Scientist: What is the target?

Colleague: It is TonB, possibly just one domain of it, from an endosymbiont of Tevnia jerichonana. TonB proteins supply energy to transporters in the bacterial outer membrane. The site comprises a proline-rich stretch near the start of the chain, a strand near its end, and a few neighbouring residues.

Scientist: Here is the target sequence: MPLVRIPPRYPRRALLRRSEGHVVVQFTIDPDGGVSDPKVVEAEPKGFFEQAALRAIRGWKFQPQLENGVAVARSATQTIRFSLKK

The binder is a nanobody, which starts as: QVQLVESGGGSVQAGGSLRLSCAASGSISSIQYMGWFRQAPGKEREGVAALRTSDGSTYYADSVKGRFTVSLDNAKNTVYLQMNSLKPEDTALYYCAAWSFRDGRKTVTLEEVYWGQGTQVTVSA

A model of the two together, with the target as the first chain:
């Protein structure tokens, strides 16, 4: 449900090694649609993509979630995959 | 393949305006987003403004809200950045970018990001 998503930067070390992978990020979608408290809960391979994923997701916006007509904060998880094939 | 060509950079005094242009060509039918990034000396590249091509939804960094406007001319496949009320801290190399995501059930995959060569913007006090 993201509105506009700034892309993660493919890390240079991963490009040079032709490494691909993914990062699972847990975060809160605030009532205004912003992202807070992002944390990496899984990464494969470790040490390559975590910072890129965190930097990107902090700039993402989501549609606010409504409960009984009121915008509320929600926990969310997103897997961000880094692939060289386009 | 997508090719992006920026133009419109230059030098202005604080308070001035500039309009950047980025013409896109090639395999552009699958592009979901276009936008502008900038990199000042010694700093990391940061997102400035972006739009979603399907509905015109926009994003602006907090530092440029109210001063910069991103827009798209679909007939010319050209994205613009109108920069008003420029400040010395806006000095940077500005890059046009185009990108897409492939969305799965719980996974989003970044497809290739296409970048222009960059155009310099210099704002003097």
């Amino acid at each position: 449900m993201p509105l506009v998503r700034i892309p993660p930067r493919y890390p240079r070390r991963a490009l040079l090694r032709r490494s691909e992978g993914h990062v699972v990020v847990q975060f809160t979608i605030d009532p205004d649609g912003g992202v807070s408290d992002p944390k990496v809960v899984e990464a494969e391979p470790k040490g390559f993509f975590e910072q890129a994923a965190l930097r990107a997701i902090r700039g993402w916006k989501f549609q606010p979630q409504l409960e009984n007509g009121v915008a509320v904060a929600r926990s969310a998880t997103q897997t961000i995959r880094f692939s060289l094939k386009k | 393949q997508v090719q992006l060509v920026e133009s419109g950079g230059g030098s202005v005094q604080a308070g001035g305006s500039l309009r950047l242009s980025c013409a896109a060509s090639g395999s552009i039918s699958s592009i979901q987003y276009m936008g502008w990034f900038r990199q000042a000396p010694g700093k990391e590249r940061e997102g400035v403004a972006a739009l979603r091509t399907s509905d015109g939804s926009t994003y602006y960094a907090d530092s440029v809200k109210g001063r910069f406007t991103v827009s798209l001319d679909n007939a010319k496949n050209t994205v613009y950045l109108q920069m008003n009320s420029l400040k010395p801290e806006d000095t940077a190399l500005y890059y046009c970018a185009a990108w897409s995501f492939r969305d799965g059930r719980k996974t989003v995959t970044l497809e290739e990001v296409y970048w222009g060569q960059g155009t310099q913007v210099t704002v003097s006090a």

How should I read the results?

Colleague: Structures and outcomes are all computed, with each change in binding reflecting how a structure prediction model rates the variant's interface. Numbering runs sequentially along each chain, not by an antibody scheme. Each round is compared with the parent sequence, the best design up to that point.

Scientist: What do W99Q, F101L and D103F do in the binder's CDR3 loop?

Colleague: Together they are predicted to be deleterious. They remove two aromatic side chains and replace an acid with another aromatic. Neither the starting design nor the variant can be placed reliably on the target, so contacts offer no explanation.

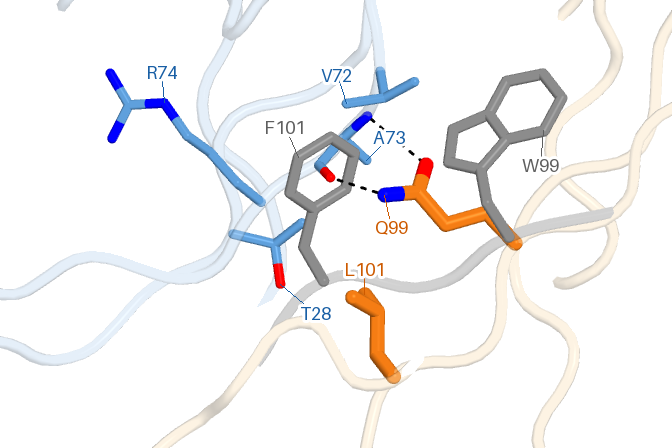
F101L and W99Q near target Thr28, Val72, Ala73 and Arg74, with the old binder laid onto the new pose, old side chains gray, new ones orange and target residues blue. In every panel, a dashed line is a polar contact in that particular model; the text counts only contacts that most of the models share.

Scientist: And V108G, L110M and E111K, further along CDR3?

Colleague: This variant comes out behind in the prediction. It loses a side chain and reverses a charge, but its placement is again too uncertain to show what matters. The starting design remains the parent sequence.

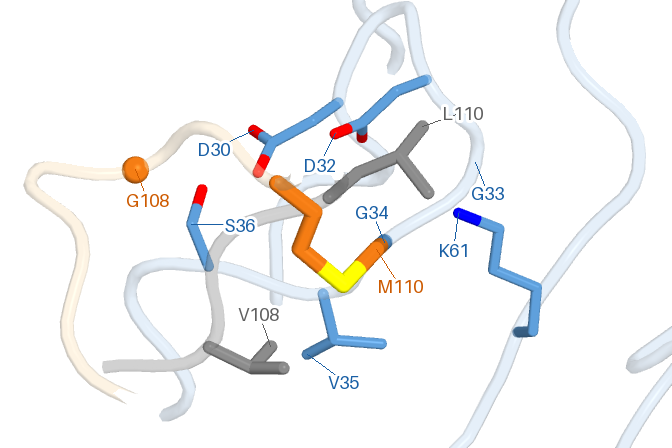
L110M and V108G near target Asp30, Asp32, Val35 and Lys61, with the old binder laid onto the new pose.

Scientist: What about Q32E in CDR1?

Colleague: That swap is predicted to improve binding. The nanobody now takes up a defined position, with its Glu32 forming a salt bridge to target Arg5. Glutamate is about the size of glutamine but negatively charged, which probably helps it hold the arginine. Q32E joins the parent sequence.

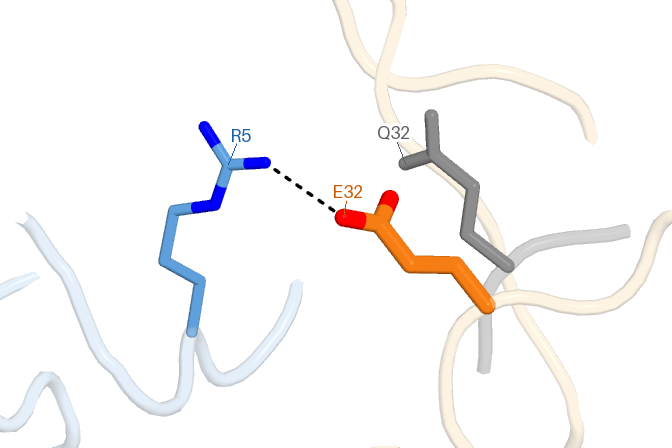
Q32E beside target Arg5.

Scientist: Suppose we combine R52I in CDR2 with R102W and L110Y in CDR3?

Colleague: The result is a far poorer predicted binder, with no dependable docking. In the parent sequence, binder Arg52 hydrogen-bonds to the backbone of target Pro2 and Leu3, which isoleucine's side chain cannot do. Binder Leu110 rests against target Pro7 and Pro8, where tyrosine may be too bulky. Removing binder Arg102 should ease repulsion from target Arg81, but the three effects cannot be separated.

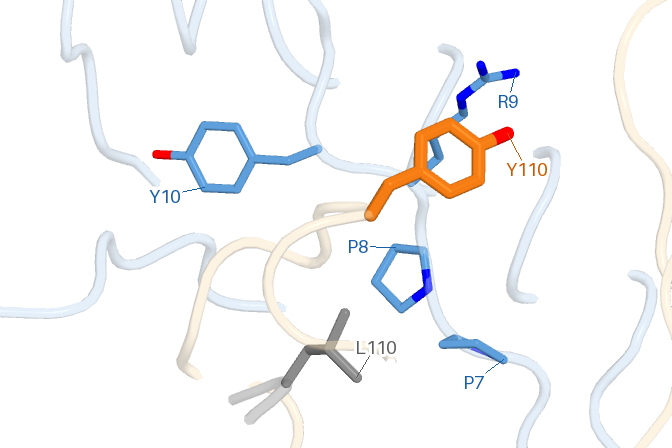
L110Y near target Pro7, Pro8, Arg9 and Tyr10, with the variant laid onto the earlier design's pose.

Scientist: How does L110M fare alone?

Colleague: It is predicted to weaken binding, and the docking becomes uncertain. Methionine is hydrophobic like leucine, but more flexible. Perhaps it sits less firmly against target Pro7 and Pro8 in this version of the loop.

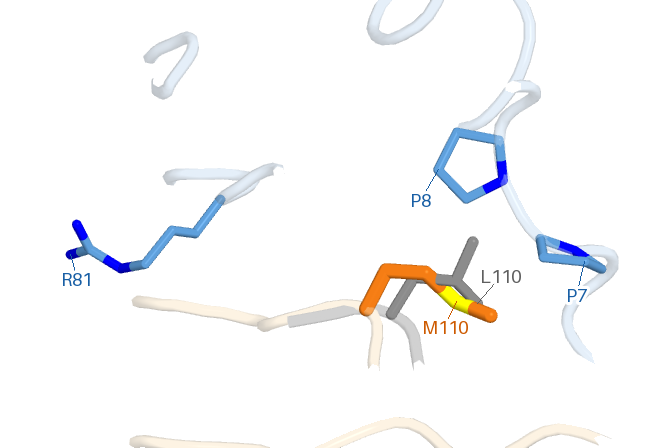
L110M beside target Pro7, Pro8 and Arg81.

Scientist: And R52Q alone?

Colleague: The prediction puts it behind, again without a trustworthy placement. Binder Arg52 lies against target Leu3 as well as bonding to the backbone there. Glutamine can donate hydrogen bonds too, but it is shorter and uncharged, so it may not reach or hold that backbone as well.

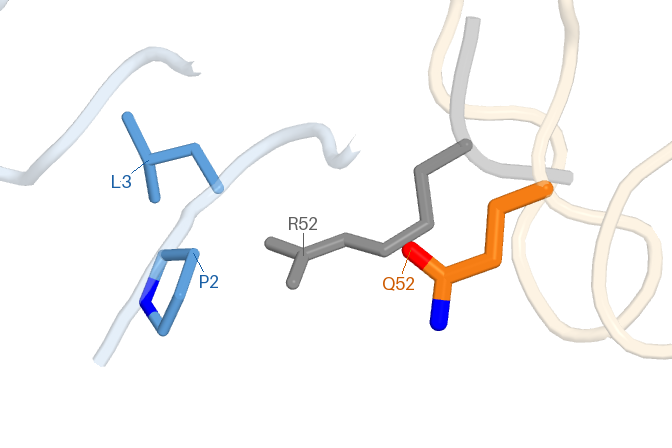
R52Q beside target Pro2 and Leu3.

Scientist: What happens with F101K, D103F and K106D in CDR3?

Colleague: They are predicted to impair binding severely, leaving no settled complex. In the parent sequence, binder Phe101 nestles against target Arg5, Pro8 and Trp60, and binder Asp103 pairs with Arg5. The backbone of binder Lys106 bonds to target Gln78 and Thr79. Removing an acid and adding a lysine beside Arg5 plausibly creates repulsion, though no single swap can be blamed.

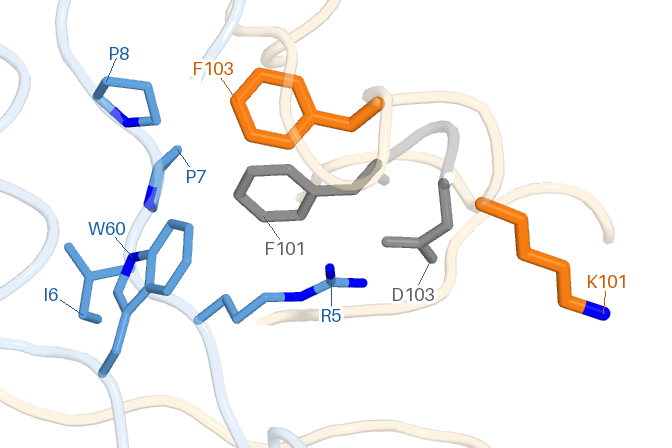
F101K and D103F near target Arg5, Pro8 and Trp60, with the variant laid onto the earlier design's pose.

Scientist: What if the only change is D103G?

Colleague: That is predicted to be neutral. The salt bridge to target Arg5 disappears, and glycine makes no lasting contact. The bridge seems dispensable here, perhaps because binder Glu32 also pairs with that arginine. The parent sequence keeps Asp103.

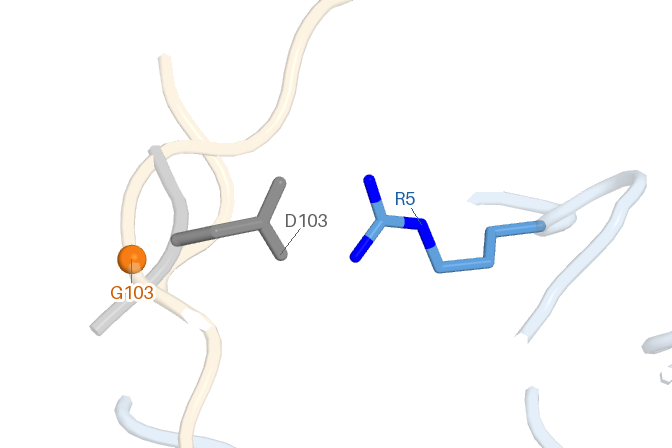
D103G beside target Arg5.

Scientist: How about Y33K in CDR1, with F101Q and V113T in CDR3?

Colleague: This set comes out far behind in the prediction and cannot be positioned with confidence. Binder Tyr33 lies over target Val4 and Arg5, hydrogen-bonding to the latter, so lysine could bring like charges together. The other swaps put polar groups where binder Phe101 meets target Pro8 and Trp60, and binder Val113 meets target Pro7. Any of these could contribute.

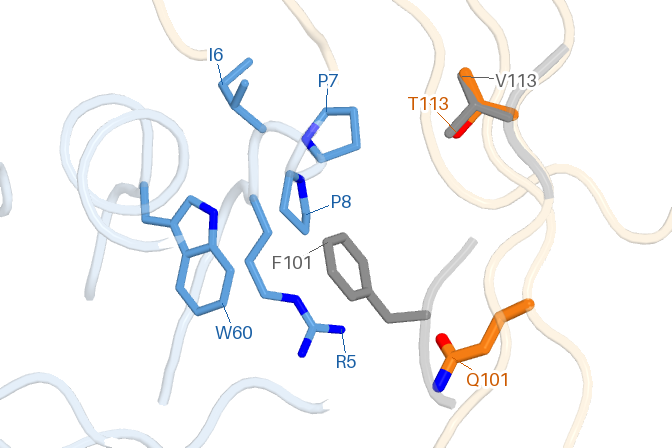
F101Q and V113T near target Arg5, Pro7, Pro8 and Trp60, with the variant laid onto the earlier design's pose.

Scientist: Does S57T in CDR2 make a difference?

Colleague: It is predicted to be deleterious. Binder Ser57 only grazes target Leu3 and Val4, yet adding a methyl group leaves the docking unresolved. Such slight contact does not explain the result.

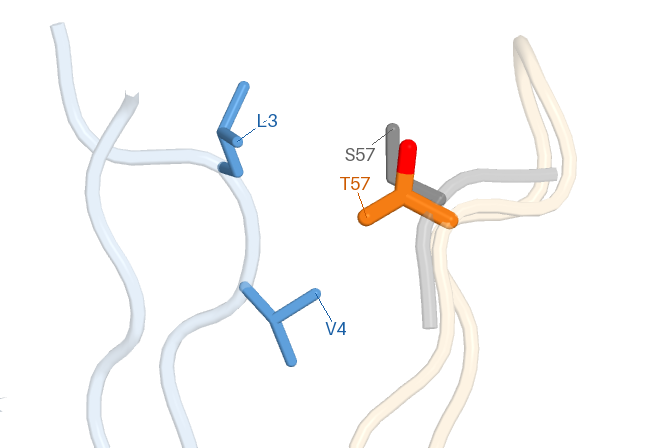
S57T beside target Leu3 and Val4.

Scientist: What does T109Y do in CDR3?

Colleague: It gives a better predicted binder. Both threonine and tyrosine lie against target Arg81, but an aromatic ring offers arginine a broader surface, which may help. Binder Phe101 also gains contact with target Pro7. Tyr109 enters the parent sequence.

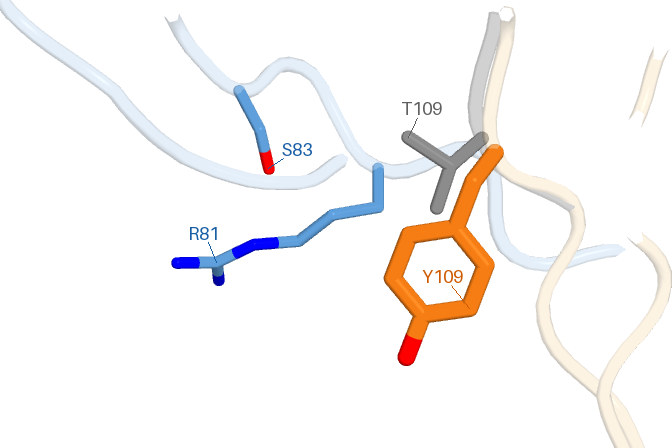
T109Y beside target Arg81 and Ser83.

Scientist: What about K106N, Y109T and L110M together?

Colleague: The combination is predicted to weaken binding. Binder Asn106 keeps the backbone bonds to target Gln78 and Thr79 and adds one to the backbone of Thr77. Binder Met110 stays against the target prolines and pairs its backbone with that of target Arg81, which binder Thr109 still touches. However, the ring at 109 is gone, and binder Tyr33 loses a hydrogen bond to the backbone of target Leu3. Extra hydrogen bonds do not guarantee a better prediction.

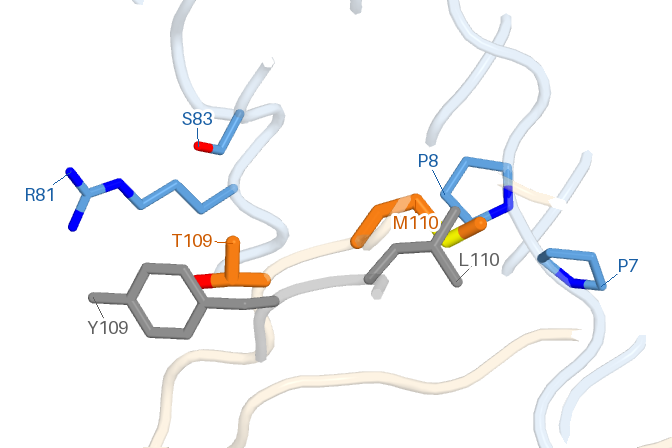
L110M and Y109T beside target Pro7, Pro8, Arg81 and Ser83.

Scientist: And K106N and Y109T with G104D, also in CDR3?

Colleague: This one comes out ahead in the prediction. Binder Asn106 bonds to both the side chain and backbone of target Thr77, a job suited to its short amide, while keeping the neighbouring backbone bonds. Binder Thr109 now hydrogen-bonds to target Arg81. Some nonpolar contact with target Ile6 and Pro7 is lost.

Like the glycine it replaces, binder Asp104 has no persistent partner, though it might restrain the loop or suit the target's positive charge. Relative to the previous round, this variant has both Asp104 and Leu110, so either could account for the difference. All three swaps are carried forward.

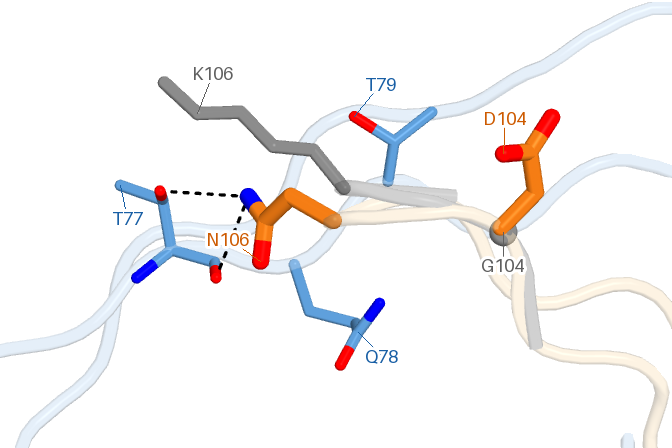
K106N and G104D near target Thr77, Gln78 and Thr79.

Scientist: What does T109S do from there?

Colleague: Predicted binding is essentially unchanged. Serine still touches target Arg81 but loses the hydrogen bond, suggesting that this bond contributes little. Thr109 stays.

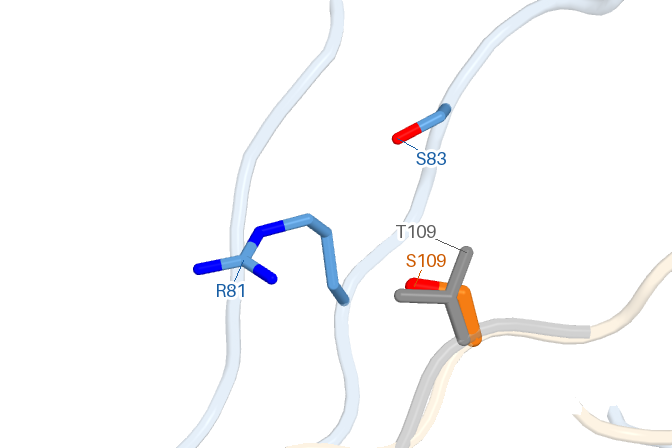
T109S beside target Arg81 and Ser83.

Scientist: And A50F in CDR2?

Colleague: It is a poorer predicted binder. Alanine just brushes target Ile6, whereas phenylalanine presses against target Val4, Arg5 and Ile6. Despite the added contact, the ring may crowd this stretch and disturb how it sits against the nanobody.

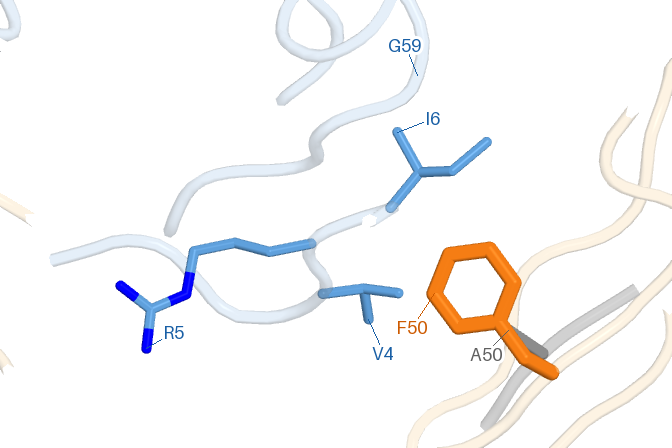
A50F beside target Val4, Arg5, Ile6 and Gly59.

Scientist: What comes of Y33N in CDR1, with F101D and L110M in CDR3?

Colleague: They are predicted to be strongly beneficial. Binder Asp101 gives up phenylalanine's contacts with target Pro8 and Trp60 and forms a salt bridge with target Arg5. Binder Met110 now reaches Trp60 as well as Pro7 and Pro8, and its backbone pairs with target Arg81 and Ser83. Binder Phe37, Val108 and Glu112 gain contact with target Ile6, Arg5 and Leu15, respectively.

There are losses too. Binder Asn33 merely skims target Val4, without tyrosine's hydrogen bonds to Leu3 and Arg5. Binder Glu32 loses its salt bridge, and binder Arg52 lets go of target Leu3. Removing two rings may let CDR3 settle closer, which could explain why methionine is accommodated now despite its earlier showing. No swap is isolated, and all three join the parent sequence.

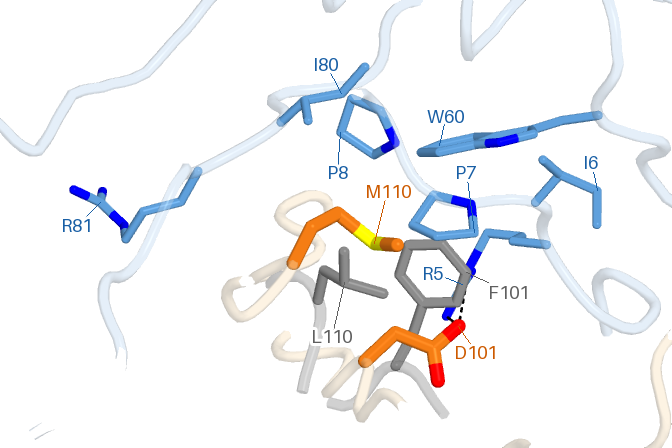
L110M and F101D near target Arg5, Pro7, Pro8, Trp60 and Arg81.

Scientist: What about M110V?

Colleague: The swap is predicted to be neutral. Valine keeps the proline contacts and backbone pairing but falls short of target Trp60. Binder Asp101 lies less closely against target Arg5, and binder Arg45 approaches the similarly charged target Arg9. Methionine's extra reach therefore seems inessential, though the parent sequence retains it.

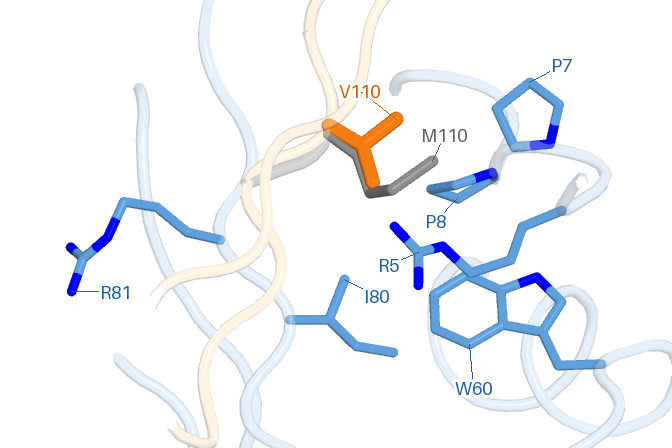
M110V beside target Pro7, Pro8, Trp60 and Arg81.

Scientist: Which design is best overall?

Colleague: The one carrying Q32E, Y33N, F101D, G104D, K106N and L110M. It is a far better predicted binder than the start, with a confidently modelled interface. Its sequence is: QVQLVESGGGSVQAGGSLRLSCAASGSISSIENMGWFRQAPGKEREGVAALRTSDGSTYYADSVKGRFTVSLDNAKNTVYLQMNSLKPEDTALYYCAAWSDRDDRNTVTMEEVYWGQGTQVTVSA

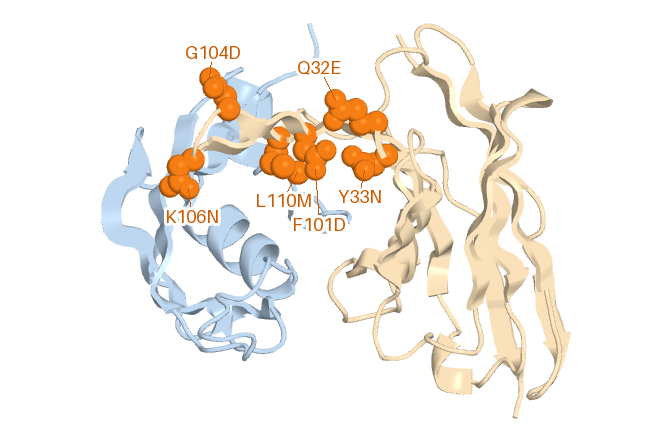
The whole final complex, with the target pale blue, the binder pale orange and side chains that differ from the start as orange spheres.

Scientist: So what does this target want from a binder?

Colleague: The predictions favor acidic side chains around target Arg5, finally supplied by binder Asp101 and Asp103, although not every salt bridge appears necessary. They also favor CDR3 running alongside the target's strand, with binder Asn106, Val108, Met110 and Glu112 pairing backbone to backbone with target Thr79, Arg81 and Ser83. A short amide at binder position 106 suits target Thr77, while position 109 accepts small or aromatic residues, depending on the surrounding loop.

Nonpolar surfaces carry much of the rest. Binder Phe37 and Tyr59 cover target Ile6, binder Trp99 and Val113 meet target Pro7, and binder Val108 touches target Trp60 and Ile80. Position 110 suits an aliphatic side chain against the prolines, with the best choice depending on its neighbours.

The predictions also favor keeping binder Arg52 for the backbone of target Pro2, and keeping binder Ala50 and Ser57 small. New positive charges near target Arg5 look worth avoiding, though that evidence comes only from combined swaps.